# Minibinder edits against a bacterial transposase IS200-like domain-containing protein

The target is a bacterial transposase IS200-like domain-containing protein.

Target sequence: MELGKTSSCVYKIRYHIVIIVKYRKALLNPGVEQCIRETITGIAERYEFVFDELGFDQNHVHIFCGAKPTIAPMSIVAIVKSITARQVFKTFPKLKREELWGGEFWSDGKYIGTVGEQQTEDIVKRYIQNQSLDKKEVNRRTSQLRLFKL

Starting minibinder: MLSLRQSIEQAKEFLDNVAKEGNTEEVKEGVKKVKELIEKRENLKPLLAIFFEEGDIVMILPFRDEKREIVFSLHTRLTPDDKLTVNVWER

Folding the sequences together gives this model.
Amino acid sequence: MELGKTSSCVYKIRYHIVIIVKYRKALLNPGVEQCIRETITGIAERYEFVFDELGFDQNHVHIFCGAKPTIAPMSIVAIVKSITARQVFKTFPKLKREELWGGEFWSDGKYIGTVGEQQTEDIVKRYIQNQSLDKKEVNRRTSQLRLFKL
Amino acid sequence: MLSLRQSIEQAKEFLDNVAKEGNTEEVKEGVKKVKELIEKRENLKPLLAIFFEEGDIVMILPFRDEKREIVFSLHTRLTPDDKLTVNVWER
């Protein structure tokens, strides 16, 4: 794993971010993948992010990255989603016309993180509590997480 | 961050839990397929992730090779009304 390269910023904090194509469509073909990799290189330079690794499957991108401690991971997610979606639609306009008429490439889903890390557990619990459910439903949804050892 | 050993143990436990709780042919076949793929490869690097989408709990278990490329993955989705589905993807 390569740490951040600026002389004053060796980033120790790393995130595992997952983003999903809208409607889970299998649109991450090699051309789209290359477009995203190239776009992320520009993002890294502009925002001083470090991208250690990108993993692609048919409709998910797994991003391992780091940034200054003052940068929230959700800010990294927002920047990556916005810029890559714009560039993918610019490079492949047929995707917008034929597959994604709503103009969104990525799902609006809430990124949470890697299971087993303390930050992820806290965010998951807050998410369930904030769904405006009564206490019985909160308890039921929380018990669903125990099936996955959360 | 979990160690590789911890991530492998987490992945095995997750697969067992999915198979136990998802008592449908689809789920059993998906878990069986992933276990077969695991047996055919060495040096796999799993890392389980959680994602919420419109109330659904989405759990994604990619398996990466030594070059950090995802070679197969298990996607699970659990709805608010307790419906569990799975999808296996292979490169």

Every structure and every effect on binding described here is a computer prediction, not a measurement.

## Round 1: P62A

P62A, in the binder's third strand, scores far below the starting design and is dropped. The binder's Pro62 packs against the target's His62, whereas the alanine variant has no reliable docked position. Proline's ring may supply both a contact surface and a backbone constraint that alanine lacks.

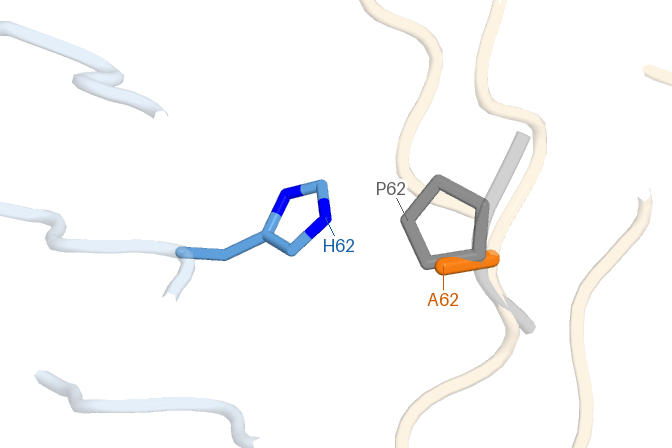
P62A near target His62, with the variant overlaid on the earlier pose (old side chain gray, new one orange, target residues blue). These views use one predicted model apiece and draw its polar contacts as dashes; the discussion ignores those that don't recur across predictions.

## Round 2: I60S

With I60S, also in the third strand, predicted binding is greatly improved, and the variant becomes the working design. Isoleucine only rests against the target's His60, while serine hydrogen-bonds to it. A small hydroxyl probably suits this polar ring better than a branched hydrocarbon does. The binder's Phe51 also gains contact with His60, though its Glu69 loses a salt bridge to target Arg37.

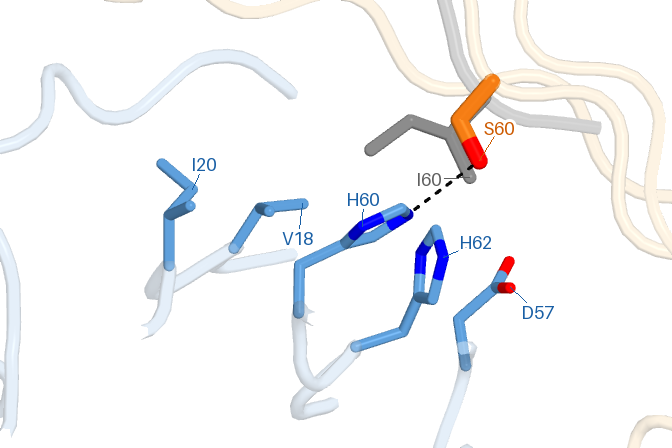
I60S with target Val18, Ile20, Asp57, His60 and His62.

## Round 3: I70L

The loop edit I70L gives a much poorer predicted binder and is discarded. Ile70 lies across target Gly55, Phe56 and Asp57, but leucine reaches only Gly55. The hydrogen bond from binder Ser60 to target His60 also disappears. The two side chains are isomers, so the position of the branch seems to matter here.

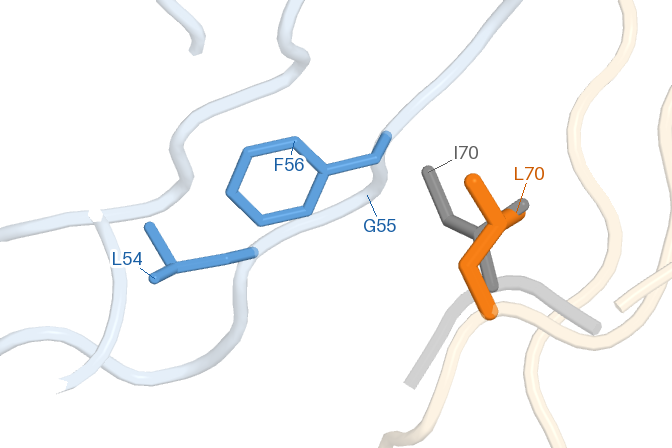
I70L with target Leu54, Gly55 and Phe56, the old binder overlaid on the new pose.

## Round 4: L2V

L2V, in the first strand, scores above the working design and is carried forward alongside I60S. Leucine touches target Thr120, Glu121 and Leu150; valine instead sits against Ile123, Val124 and Tyr127, a hydrophobic helix face. The binder's Met1 gains packing and a backbone hydrogen bond with target Ile112, and its Ser3 now touches target Val115. Compact, strand-favoring valine may help this whole segment settle against the target.

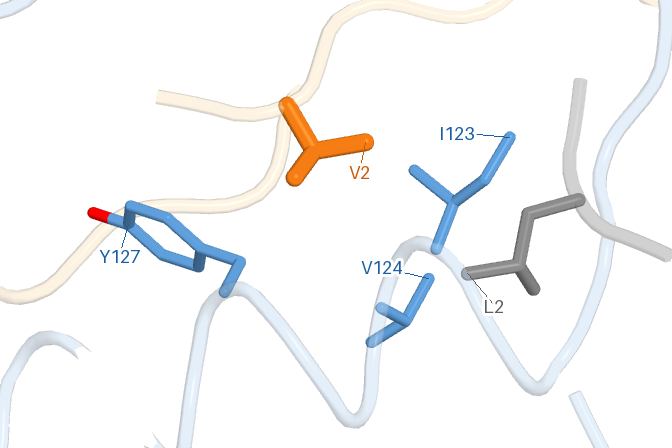
L2V with target Ile123, Val124 and Tyr127, the old binder overlaid on the new pose.

## Round 5: S3V

Predicted binding is sharply reduced by S3V, one step along the first strand, so serine stays. Binder Ser3 hydrogen-bonds to target His16, packs against His16 and Val115, and forms a backbone hydrogen bond with Gly116. Valine retains only the His16 packing. It has no hydroxyl to offer the histidine, and its extra bulk may disturb the backbone pairing.

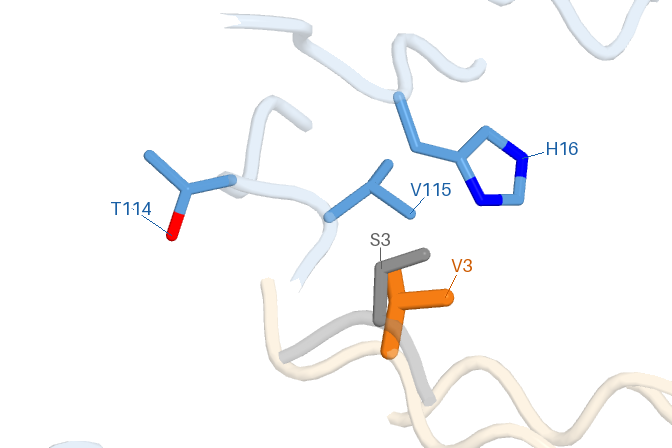
S3V with target His16, Thr114 and Val115.

## Round 6: F51Y

F51Y, in the second strand, is a far poorer predicted binder than the working design and is not kept. Phe51 packs against target Ile20 and Tyr111. Tyrosine keeps Ile20, adds Val18 and hydrogen-bonds to His60, but leaves Tyr111. The binder shifts on the target, and its Met1 loses contact with His16, Val18 and Tyr111. Accommodating the hydroxyl apparently costs more than the new bonds return.

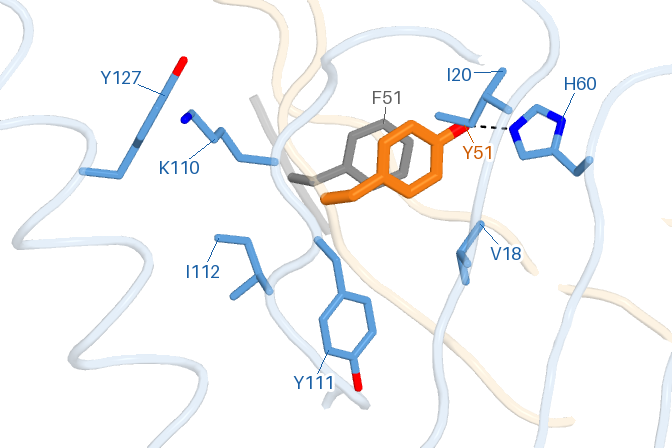
F51Y among target Val18, Ile20, His60, Tyr111, Ile112 and Tyr127.

## Round 7: L4Y

L4Y, in the first strand, scores below the working design, which keeps Leu4. Leucine lies against Gln119 in a target loop, while tyrosine touches Thr120 instead. Binder Met1 loses its backbone bond to target Ile112, and binder Ser3 its contact with Val115. The larger ring may unsettle the start of the chain.

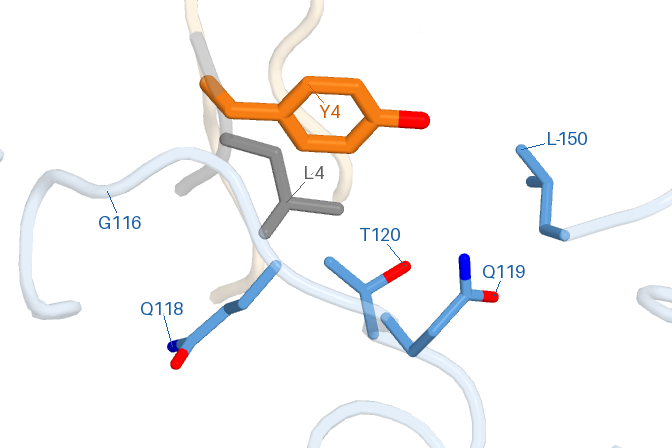
L4Y with target Gly116, Gln118, Gln119, Thr120 and Leu150.

## Round 8: R91M

R91M, at the binder's C-terminus, greatly reduces predicted binding and is set aside. Arg91 forms a salt bridge with target Glu33 and a hydrogen bond to the backbone of Phe56. Methionine packs against Phe56 and Asp57 but can replace neither polar interaction, and binder Asn87 loses its hydrogen bond to target Gln58. This acidic region seems to favor a positively charged donor.

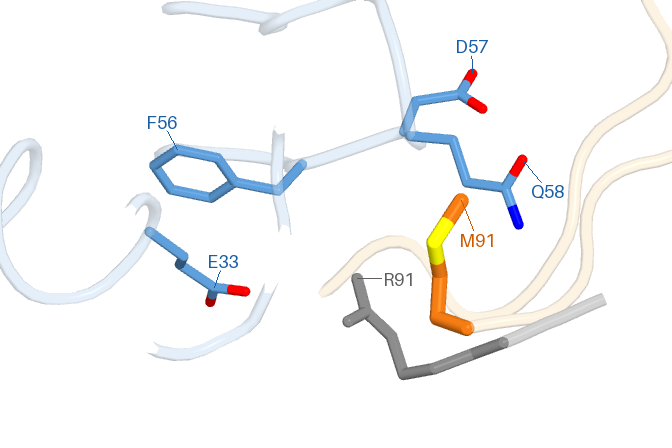
R91M with target Glu33, Phe56, Asp57 and Gln58.

## Round 9: E53W

The second-strand edit E53W makes a poorer predicted binder and is left behind. The binder's Glu53 forms a salt bridge with target Arg24 and packs against Arg24 and Tyr111. Tryptophan touches Ile20, Tyr23 and Arg24 and hydrogen-bonds to Ser107, but gives up the charge pair. Binder Met1 and Ser3 also lose their backbone bonds to the target. The new contacts apparently do not cover these losses.

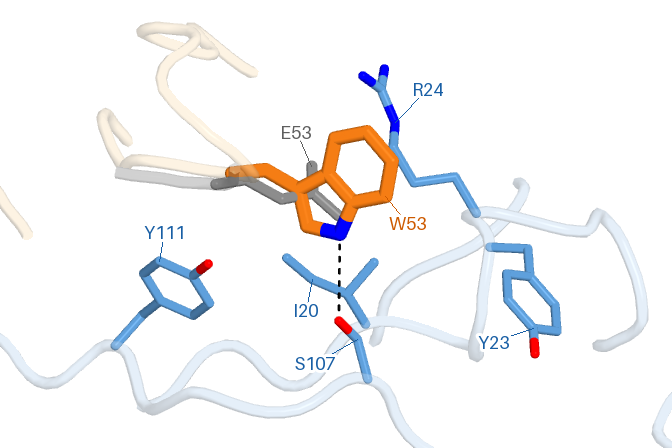
E53W with target Ile20, Tyr23, Arg24, Ser107 and Tyr111.

## Round 10: W89F

W89F, in the fifth strand, scores well below the working design, so tryptophan remains. Both rings pack against target Asp57 and Gln58, and these local contacts do not explain the large drop. The broader indole may cover that loop better. Farther away, binder Ser3 loses contact with target Val115, and binder Glu53 with Tyr111.

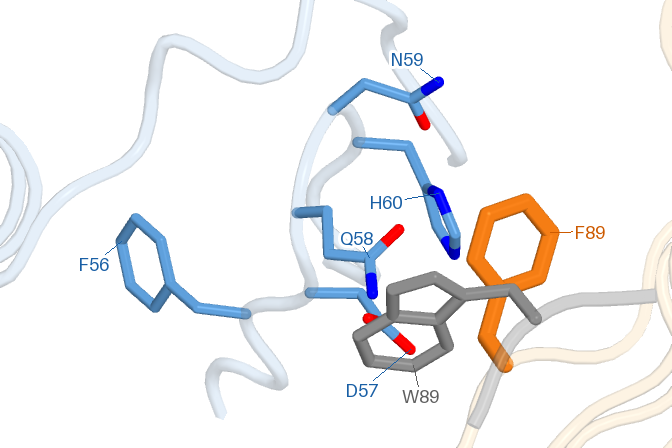
W89F with target Phe56, Asp57, Gln58, Asn59 and His60.

## Round 11: F51L

With F51L in the second strand, predicted binding is heavily reduced, and Phe51 is retained. Phenylalanine sits against target Ile20 and Tyr111, while the leucine variant cannot be placed on the target with confidence. Together with the tyrosine result, this suggests that the site needs a flat aromatic ring with no polar tip.

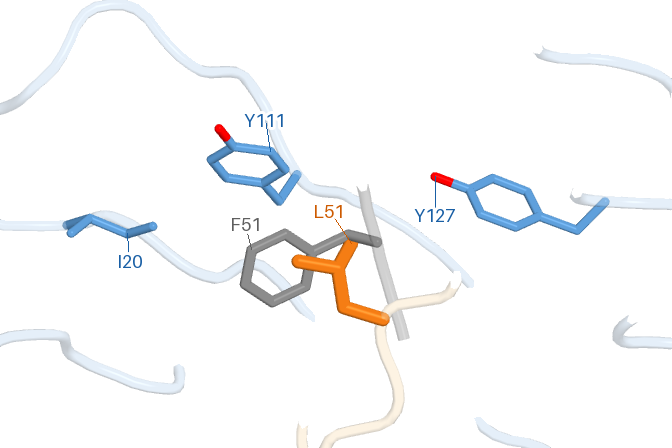
F51L with target Ile20, Tyr111 and Tyr127, the variant overlaid on the earlier pose.

## Round 12: S3P

S3P, in the first strand, is a much poorer predicted binder and is dropped. Of serine's contacts with target His16, Val115 and Gly116, proline keeps only packing against His16. Binder Arg5 also loses touch with Val115. Proline has neither a hydroxyl nor a backbone NH, which probably makes it ill-suited to this hydrogen-bonded stretch.

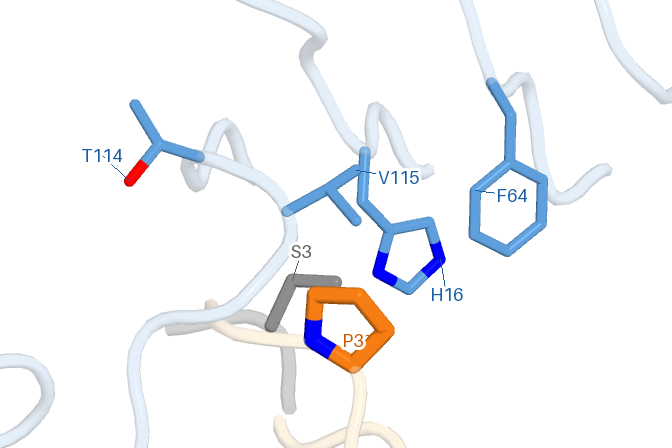
S3P with target His16, Phe64, Thr114 and Val115.

## Round 13: W89S

W89S, in the fifth strand, scores far below the working design and is not adopted. Tryptophan lies against target Asp57 and Gln58, which serine only grazes, and the hydrogen bond from binder Asn87 to Gln58 is lost. Since phenylalanine also fares badly, the position likely depends on the full size and shape of the indole.

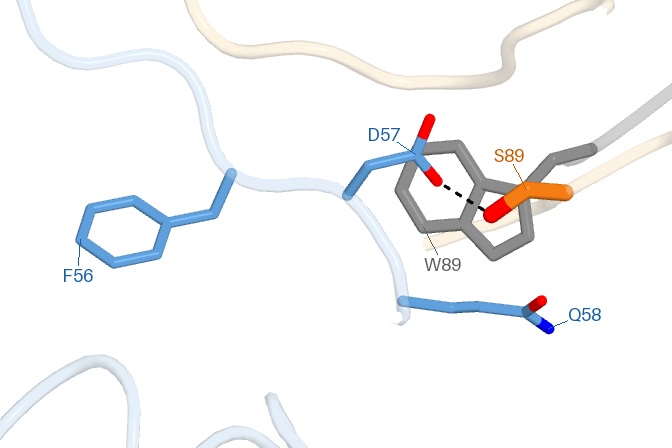
W89S with target Phe56, Asp57 and Gln58.

## Round 14: S3R

Predicted binding is strongly reduced with S3R in the first strand, and the working design stands. Arginine touches only target Val115, giving up serine's hydrogen bonds to His16 and Gly116. Binder Met1 also comes away from target Ile112. Arginine can donate hydrogen bonds, but it is probably too long to take serine's place.

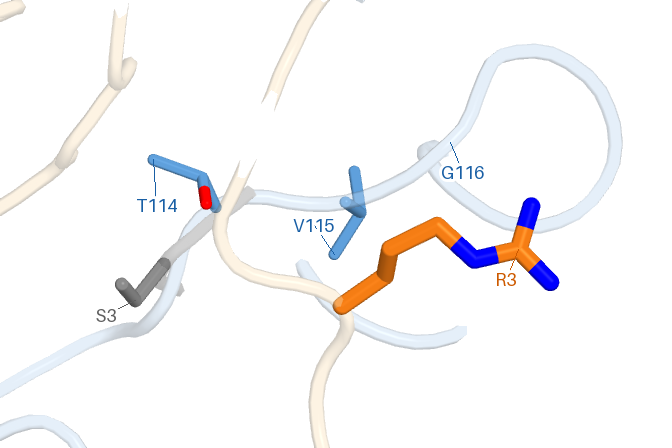
S3R with target Thr114, Val115 and Gly116, the old binder overlaid on the new pose.

## Round 15: S3L

S3L, at the same first-strand position, gives a far poorer predicted binder and is discarded. Leucine packs more widely than serine, against target His16, Gly113, Thr114 and Val115. Yet, like valine, proline and arginine, it loses the hydrogen bonds to His16 and Gly116. That shared loss suggests these bonds matter more than added packing.

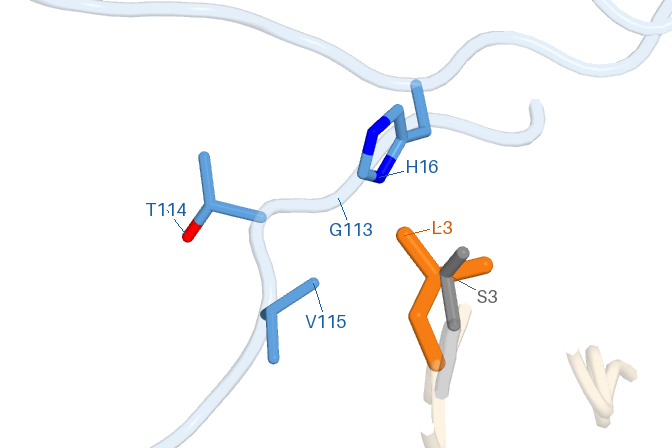
S3L with target His16, Gly113, Thr114 and Val115.

## The resulting design

The best design carries I60S and L2V. It is a far better predicted binder than the starting design, and its interface is modelled with confidence.

Final sequence: MVSLRQSIEQAKEFLDNVAKEGNTEEVKEGVKKVKELIEKRENLKPLLAIFFEEGDIVMSLPFRDEKREIVFSLHTRLTPDDKLTVNVWER

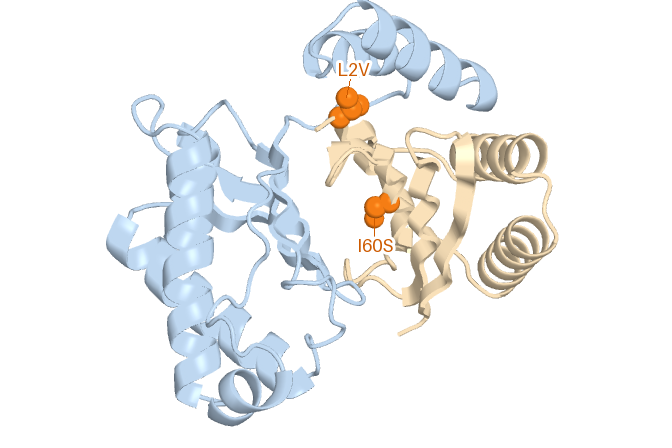
The final complex, with the target pale blue, the binder pale orange and the side chains that differ from the start as orange spheres.

## What this target wants from a binder

The predictions favor small hydroxyl side chains opposite two target histidines: binder Ser60 at His60 and binder Ser3 at His16. They also favor a first strand that lies close to the target, with compact Val2 against the Ile123, Val124 and Tyr127 helix face, Leu4 beside Gln119, and backbone bonds to Ile112 and Gly116.

At the packing positions, the models prefer specific shapes: binder Phe51 against target Ile20 and Tyr111, Pro62 against His62, Ile70 across Gly55 and Asp57, and Trp89 against Asp57 and Gln58. Complementary charges are favored too, with binder Glu53 pairing with target Arg24, and binder Arg91 with target Glu33. The modelled interface also includes binder Phe52 against the Tyr127 helix and several binder residues around target Phe148, though no edit tests those positions.

The predictions argue against bulk or proline at binder position 3, tyrosine at position 4, and trading a salt bridge for extra packing. They also warn against assuming that a similar side chain will do, since I70L, F51Y and W89F each greatly reduce predicted binding.